The target is 5-hydroxyisourate hydrolase from a Saccharomycetales yeast, and the binder is a 115-residue nanobody.

Target sequence: MVDPITCHILDTTLGKPASNVIVQLYHVSDTSETAKIQQFAISRTDNDGRIKNWTFDQNNADNEKYGIQGNQWVKLVPGVYKIKFLTGKYFINQNNNRTFFPYVEIIFQVDDPDEHYHIPLLLSNHSYTTYRGS

Starting nanobody: QVQLQESGGGLVQAGGSLRLSCAASGSISRFGEMTWYRQAPGKQREWVATMFPEDITAYASSVEGRFTLSRDNAKNTVYLQMNSLKPEDTAVYYCNLWQRGGYYWGQGTQVTVSS

Computed backbone of the complex, before any changes:
């Protein structure tokens, strides 16, 4: 069973899925300048460049607030989220292709908890593109 | 539920062209991803190309410049135009739809490129 938030990373410079990219999920308390941003999940992309399931910190006291019971995401909670892709570790390259994007962060809104939210990332050395997936 | 049907495979001489079709039926999201994969005998499945929402596309380096995705929204169909075919393009080609947290797969269509 896939989690309610997923992602898919394609490396458009090399023309392949971006595997073994570390990706973190955060809850964002609001859209103000003083919003609290708190990580609640982490994973790595598979050989197809996808994350379908996350790992949650069992000791996080706020897990039930995010709809997480044990190591399962049982309910998507409406709110503001951030997904952080550790693209710098992915890009390390010795042929003068320096990392312009040490990481990529995308903040998005979840309004309807019954929908699935999919965050694709088309990633190159010098640009990236995202859009709302399903 | 969603059903996918591939068509357009066959036998073709090197340098030739084929157009594969993947027709989707059922409840189709405009936010879905349609992907072509291929698998040659004795090899792992290989990503070929993905059509994202808004006709944004990405291609494997081995096919870029030779293969082109297009879409007919009225028919819920994605096409893979394959030009300048090479013997190494020989494989079963699979259509995949990712939408609403689920995978849907076609049965595959055989493409054979003879020298």

The site spans strand residues of the target, including H8, L10, R50, H118, P120 and L122, and loop residues, including D48, K52, E115, H116 and the stretch from Y131 to the terminal S134. The nanobody meets it with all three CDR loops and part of its framework. Both chains are numbered sequentially, with no antibody numbering scheme.

All structures and binding effects here come from computer modelling, and none is measured. Every substitution is in the nanobody, and each variant is compared with the parent, the best design up to that point.

What does W98->F do in CDR3?

Prediction: The modelled interface improves. W98 lies against the target's T6, K52 and H118 and hydrogen-bonds to H118. F98 gives up that bond and rests against H116 and H118, while nanobody E33 gains packing on target H8 and nanobody S29 loses its bond to target S134. The smaller ring may simply fit better beside the two histidines. This variant becomes the parent.

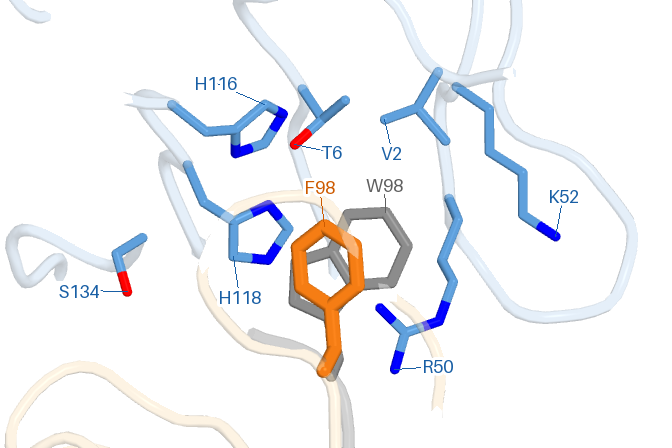
W98->F near target T6, H116 and H118, with the old side chain gray, the new one orange and target residues blue. Throughout, dashed lines are the polar contacts of just the one model drawn; a bond that most other predictions lack is treated as absent in the text.

How does the parent respond to F31->Q in CDR1 together with G101->Y in CDR3?

Prediction: Computed binding goes down. F31 covers the target's R132, G133 and S134 and makes a backbone hydrogen bond to S134, whereas Q31 only grazes this tail. Y101 adds packing on target V2, P4 and H116, but its neighbour R100 loses a backbone bond to S134. A looser hold on the tail is a plausible cause, though the two effects cannot be separated. Neither substitution is kept.

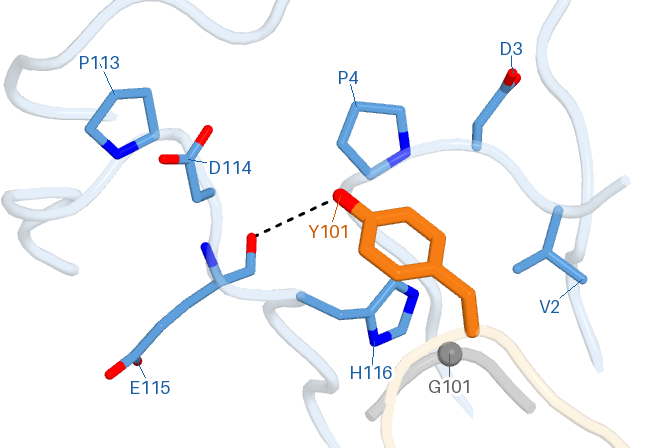
G101->Y beside target V2, P4 and H116.

What follows from S29->D in CDR1 combined with I56->D in CDR2?

Prediction: The modelled interface improves. S29 hardly reaches target S134, but D29 hydrogen-bonds to it. D56 keeps the isoleucine's packing on target Y131 and adds a hydrogen bond, and nanobody E54 settles against the same tyrosine. Carboxylates are good acceptors, so either new bond could account for the gain. Both substitutions carry forward.

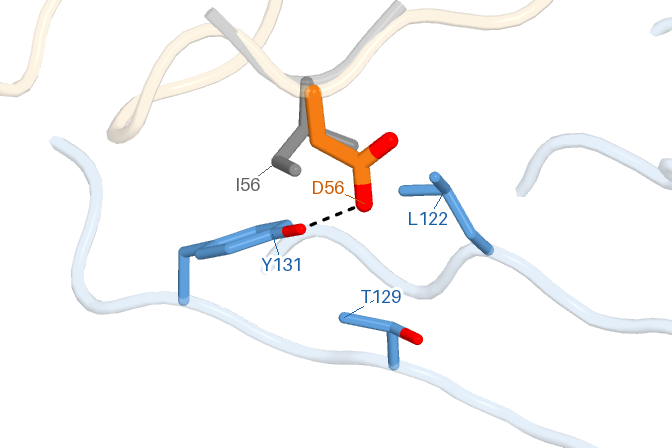
I56->D with target L122, T129 and Y131.

What is the effect of pairing P53->D in CDR2 with Y103->E in CDR3?

Prediction: Computed binding falls sharply. P53 rests on target Y131, which D53 scarcely contacts. Y103 lies against target R50 and K52, and E103 trades that packing for a salt bridge to K52. Nanobody F31 also loses much of its hold on the target's tail. The new charge pair apparently cannot repay these losses, and the parent stays.

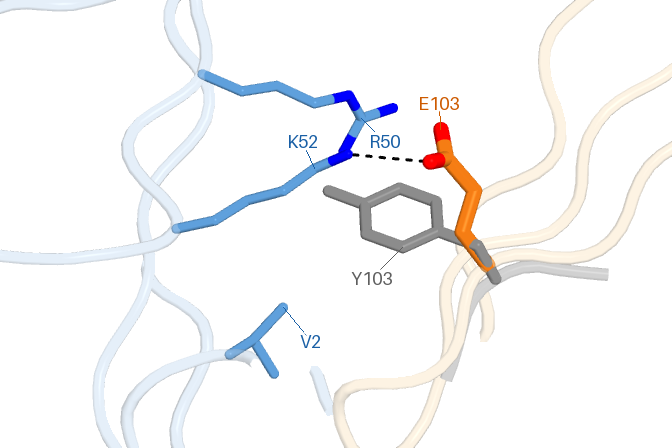
Y103->E next to target R50 and K52.

What happens with Y103->N alone?

Prediction: The modelled interface deteriorates greatly. N103 leaves target R50 and only brushes K52, and nanobody Y37 and G101 lose hydrogen bonds to target D48 and S134, respectively. An aromatic face suits long, positively charged side chains, and a short amide probably cannot replace it. Y103 is retained.

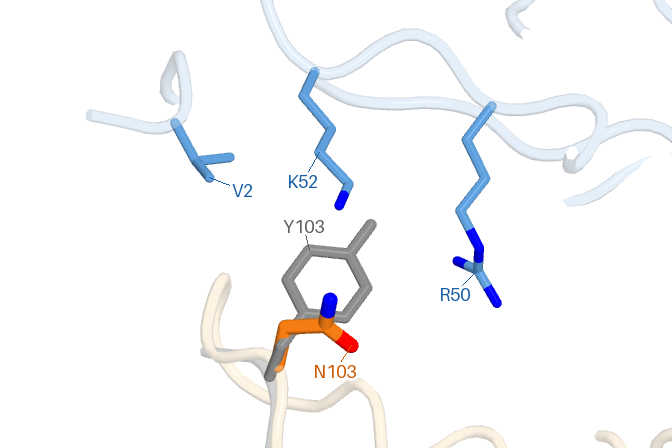
Y103->N next to target R50 and K52.

How does E33->L in CDR1 affect the complex?

Prediction: Computed binding drops steeply. E33 hydrogen-bonds to the target's H8 and H118 and forms a salt bridge with its R50. Leucine can do neither, and the model finds no reliable placement for the variant. This polar cluster seems to need a polar, probably charged, partner. E33 stays.

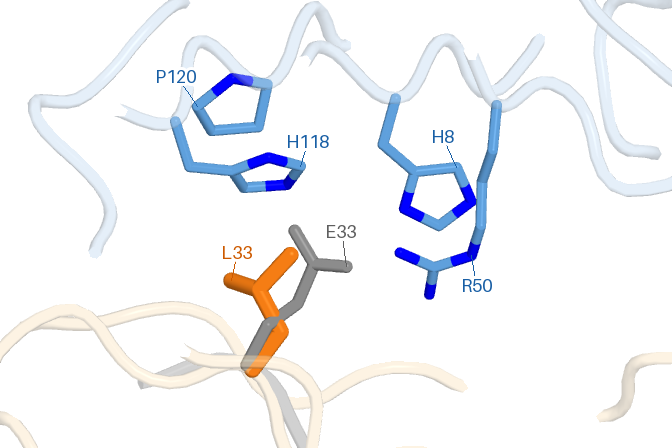
E33->L laid onto the parent's pose, among target H8, R50, H118 and P120.

What comes of D29->K in CDR1 with D56->L in CDR2?

Prediction: The modelled interface deteriorates. K29 makes no lasting contact where D29 bonds to target S134, and nanobody F31 and R100 each lose a backbone bond to that serine. L56 packs on target L122 and Y131 but cannot hydrogen-bond to the tyrosine. Polar contacts disappear at both positions, so neither can be singled out. The parent keeps its aspartates.

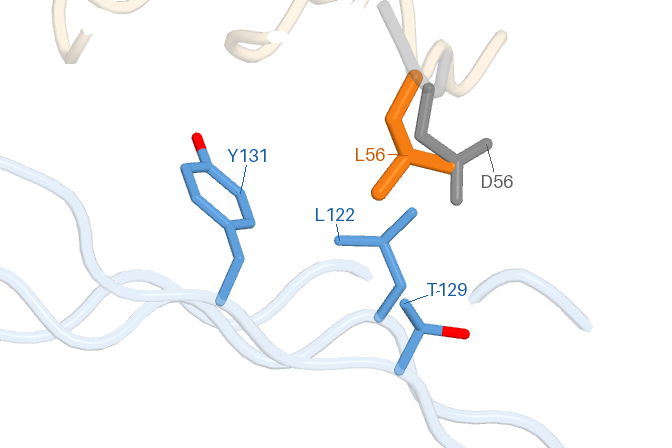
D56->L with target L122, T129 and Y131.

How does a variant with E33->Q in CDR1 and F98->L in CDR3 fare?

Prediction: Computed binding goes far down. No dependable pose emerges, so there are no new contacts to read. Glutamine keeps the shape of E33 but lacks the charge that pairs with target R50, and leucine removes the ring lying on target H116 and H118. Either change might be enough, and both are discarded.

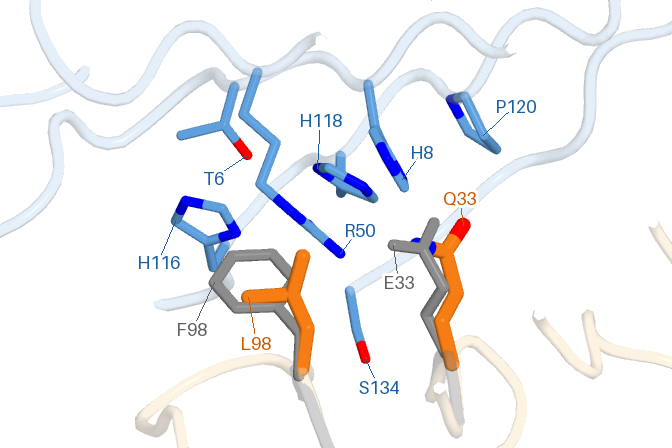
F98->L and E33->Q laid onto the parent's pose, near target H8, R50, H116 and H118.

What does F98->W do to the present parent?

Prediction: The modelled interface deteriorates. Tryptophan restores the hydrogen bond to target H118 and packs on V2, T6 and H118, but gives up the packing on H116. This agrees with the first variant and suggests that the ring's fit matters more here than an extra bond. F98 remains.

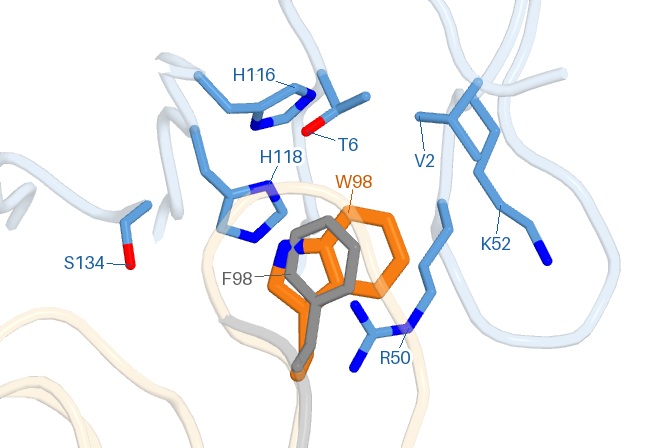
F98->W among target V2, T6, H116 and H118.

What is the result of F31->R in CDR1?

Prediction: Computed binding goes up. R31 still packs on target G133 and S134 and also reaches E115 to form a salt bridge. It gives up the phenylalanine's backbone bond to S134 and brings a positive charge close to target R132, but the new pairing appears to outweigh both costs. The glutamine tried earlier offers no such charge. This variant is the new parent.

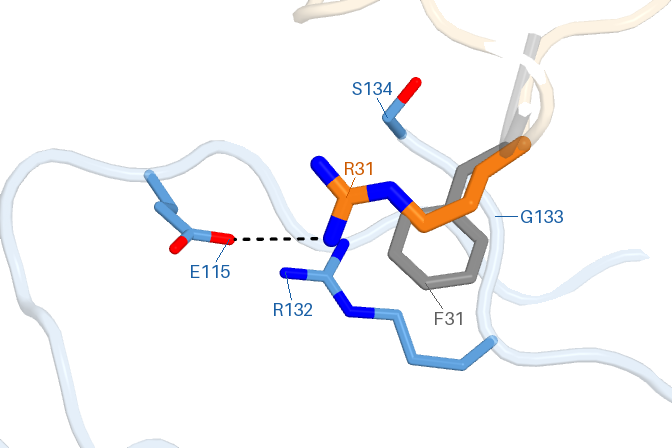
F31->R with target E115, R132, G133 and S134.

What happens when E54->F in CDR2 accompanies G101->T in CDR3?

Prediction: The modelled interface deteriorates badly. F54 finds no stable contact where E54 leans on target Y131. T101 packs on target V2 and H116, but the backbone bond from G101 to target S134 is lost, as is one from nanobody R100. Glycine may let this loop approach the target's tail, although both of its replacements come with a second substitution. The parent is unchanged.

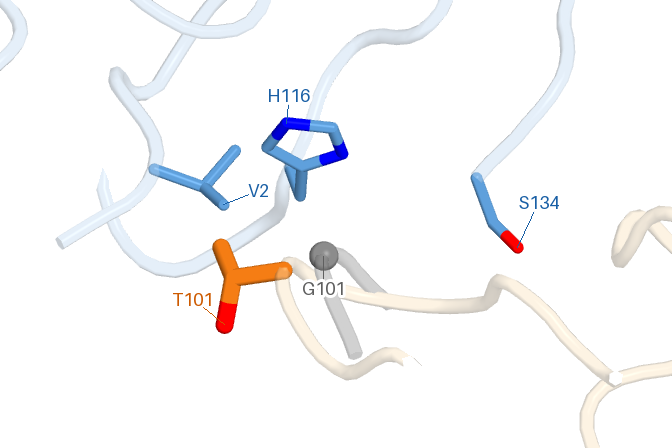
G101->T near target V2, H116 and S134.

What does F98->A do in CDR3?

Prediction: Computed binding declines steeply. The model cannot place the nanobody with confidence. A methyl group is presumably too small to cover target H116 and H118 as the phenyl ring does, so F98 is kept.

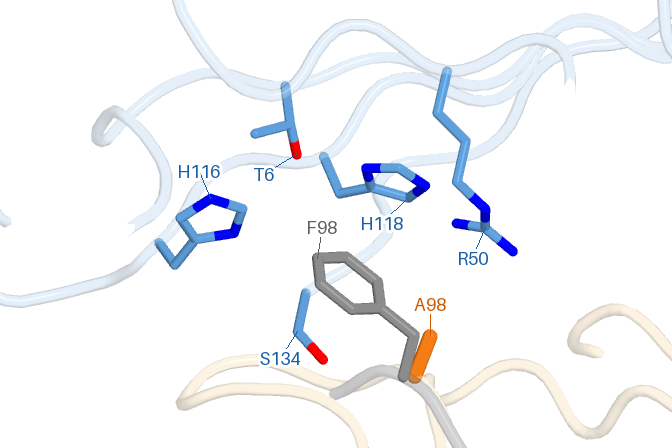
F98->A laid onto the parent's pose, near target T6, H116 and H118.

How does Y59->R in CDR2 affect the interface?

Prediction: Computed binding holds about steady. Tyrosine and arginine alike only skim target G15, which probably explains why so different a side chain matters so little. The parent keeps Y59.

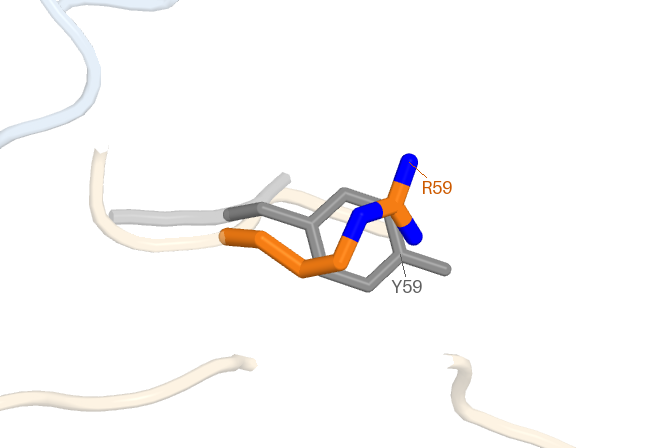
Y59->R, with no target residue close enough to be drawn.

What is the effect of F98->S in CDR3?

Prediction: The modelled interface deteriorates severely. As with alanine, no trustworthy pose is found. Serine could in principle hydrogen-bond to a histidine, but it lacks the broad surface that target H116 and H118 seem to require. F98 stays.

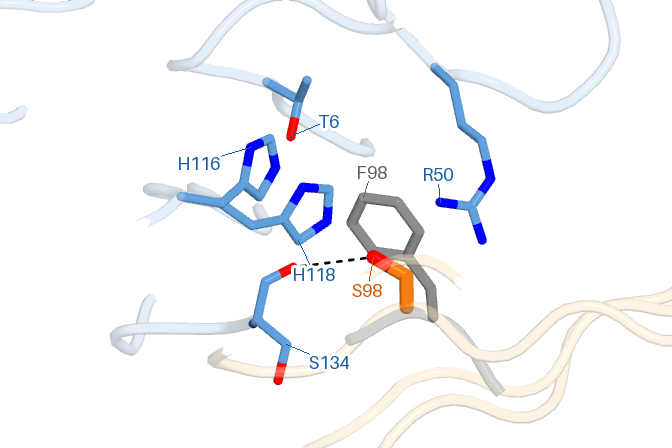
F98->S near target T6, H116 and H118.

What follows from D56->F in CDR2?

Prediction: Computed binding goes down. F56 packs on target T129 instead of Y131, so the aspartate's hydrogen bond and packing both vanish, and nanobody E54 also leaves Y131. As a lone substitution, this supports the idea that a small acceptor suits the position better than a hydrophobic group. D56 is retained.

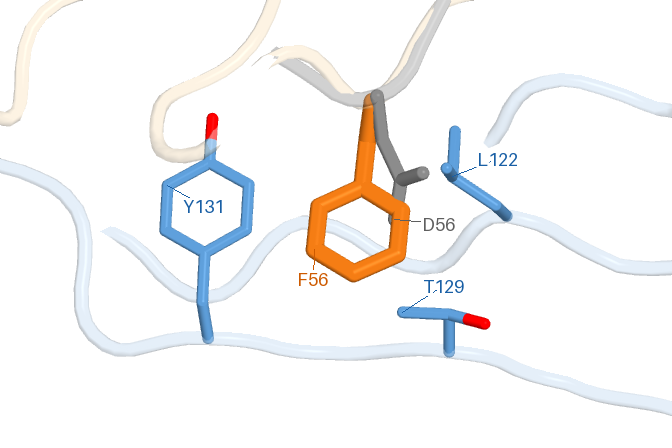
D56->F with target L122, T129 and Y131.

The best design overall carries S29->D, F31->R, I56->D and W98->F. Its predicted binding is far better than that of the starting nanobody, and the model is confident in its interface.

Final nanobody: QVQLQESGGGLVQAGGSLRLSCAASGSIDRRGEMTWYRQAPGKQREWVATMFPEDDTAYASSVEGRFTLSRDNAKNTVYLQMNSLKPEDTAVYYCNLFQRGGYYWGQGTQVTVSS

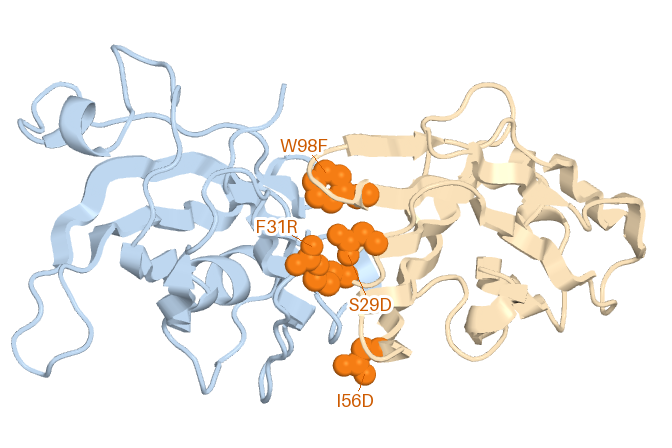
The whole final complex, with the target pale blue, the nanobody pale orange and the side chains that differ from the start as orange spheres.

Against this target, the predictions favor glutamate at nanobody position 33, facing target H8, R50 and H118, and two aromatic rings in CDR3: phenylalanine at 98 on target H116 and H118, and tyrosine at 103 on target R50 and K52. Around the target's tail, they favor arginine at 31 to reach E115 and aspartate at 56 to bond with Y131. Aspartate at 29 and glycine at 101 bond to target S134, and P53 and E54 rest on target Y131, though these four are tested only in pairs. Nanobody W47 and F52 cover the hydrophobic patch around target L10, and Y37 bonds to target D48, but none of the three is varied.

The predictions argue against leucine at 33, small side chains or tryptophan at 98, a short polar residue at 103 and hydrophobic bulk at 56. They also advise caution with any substitution that gains packing at the edge of the site while giving up backbone bonds to target S134.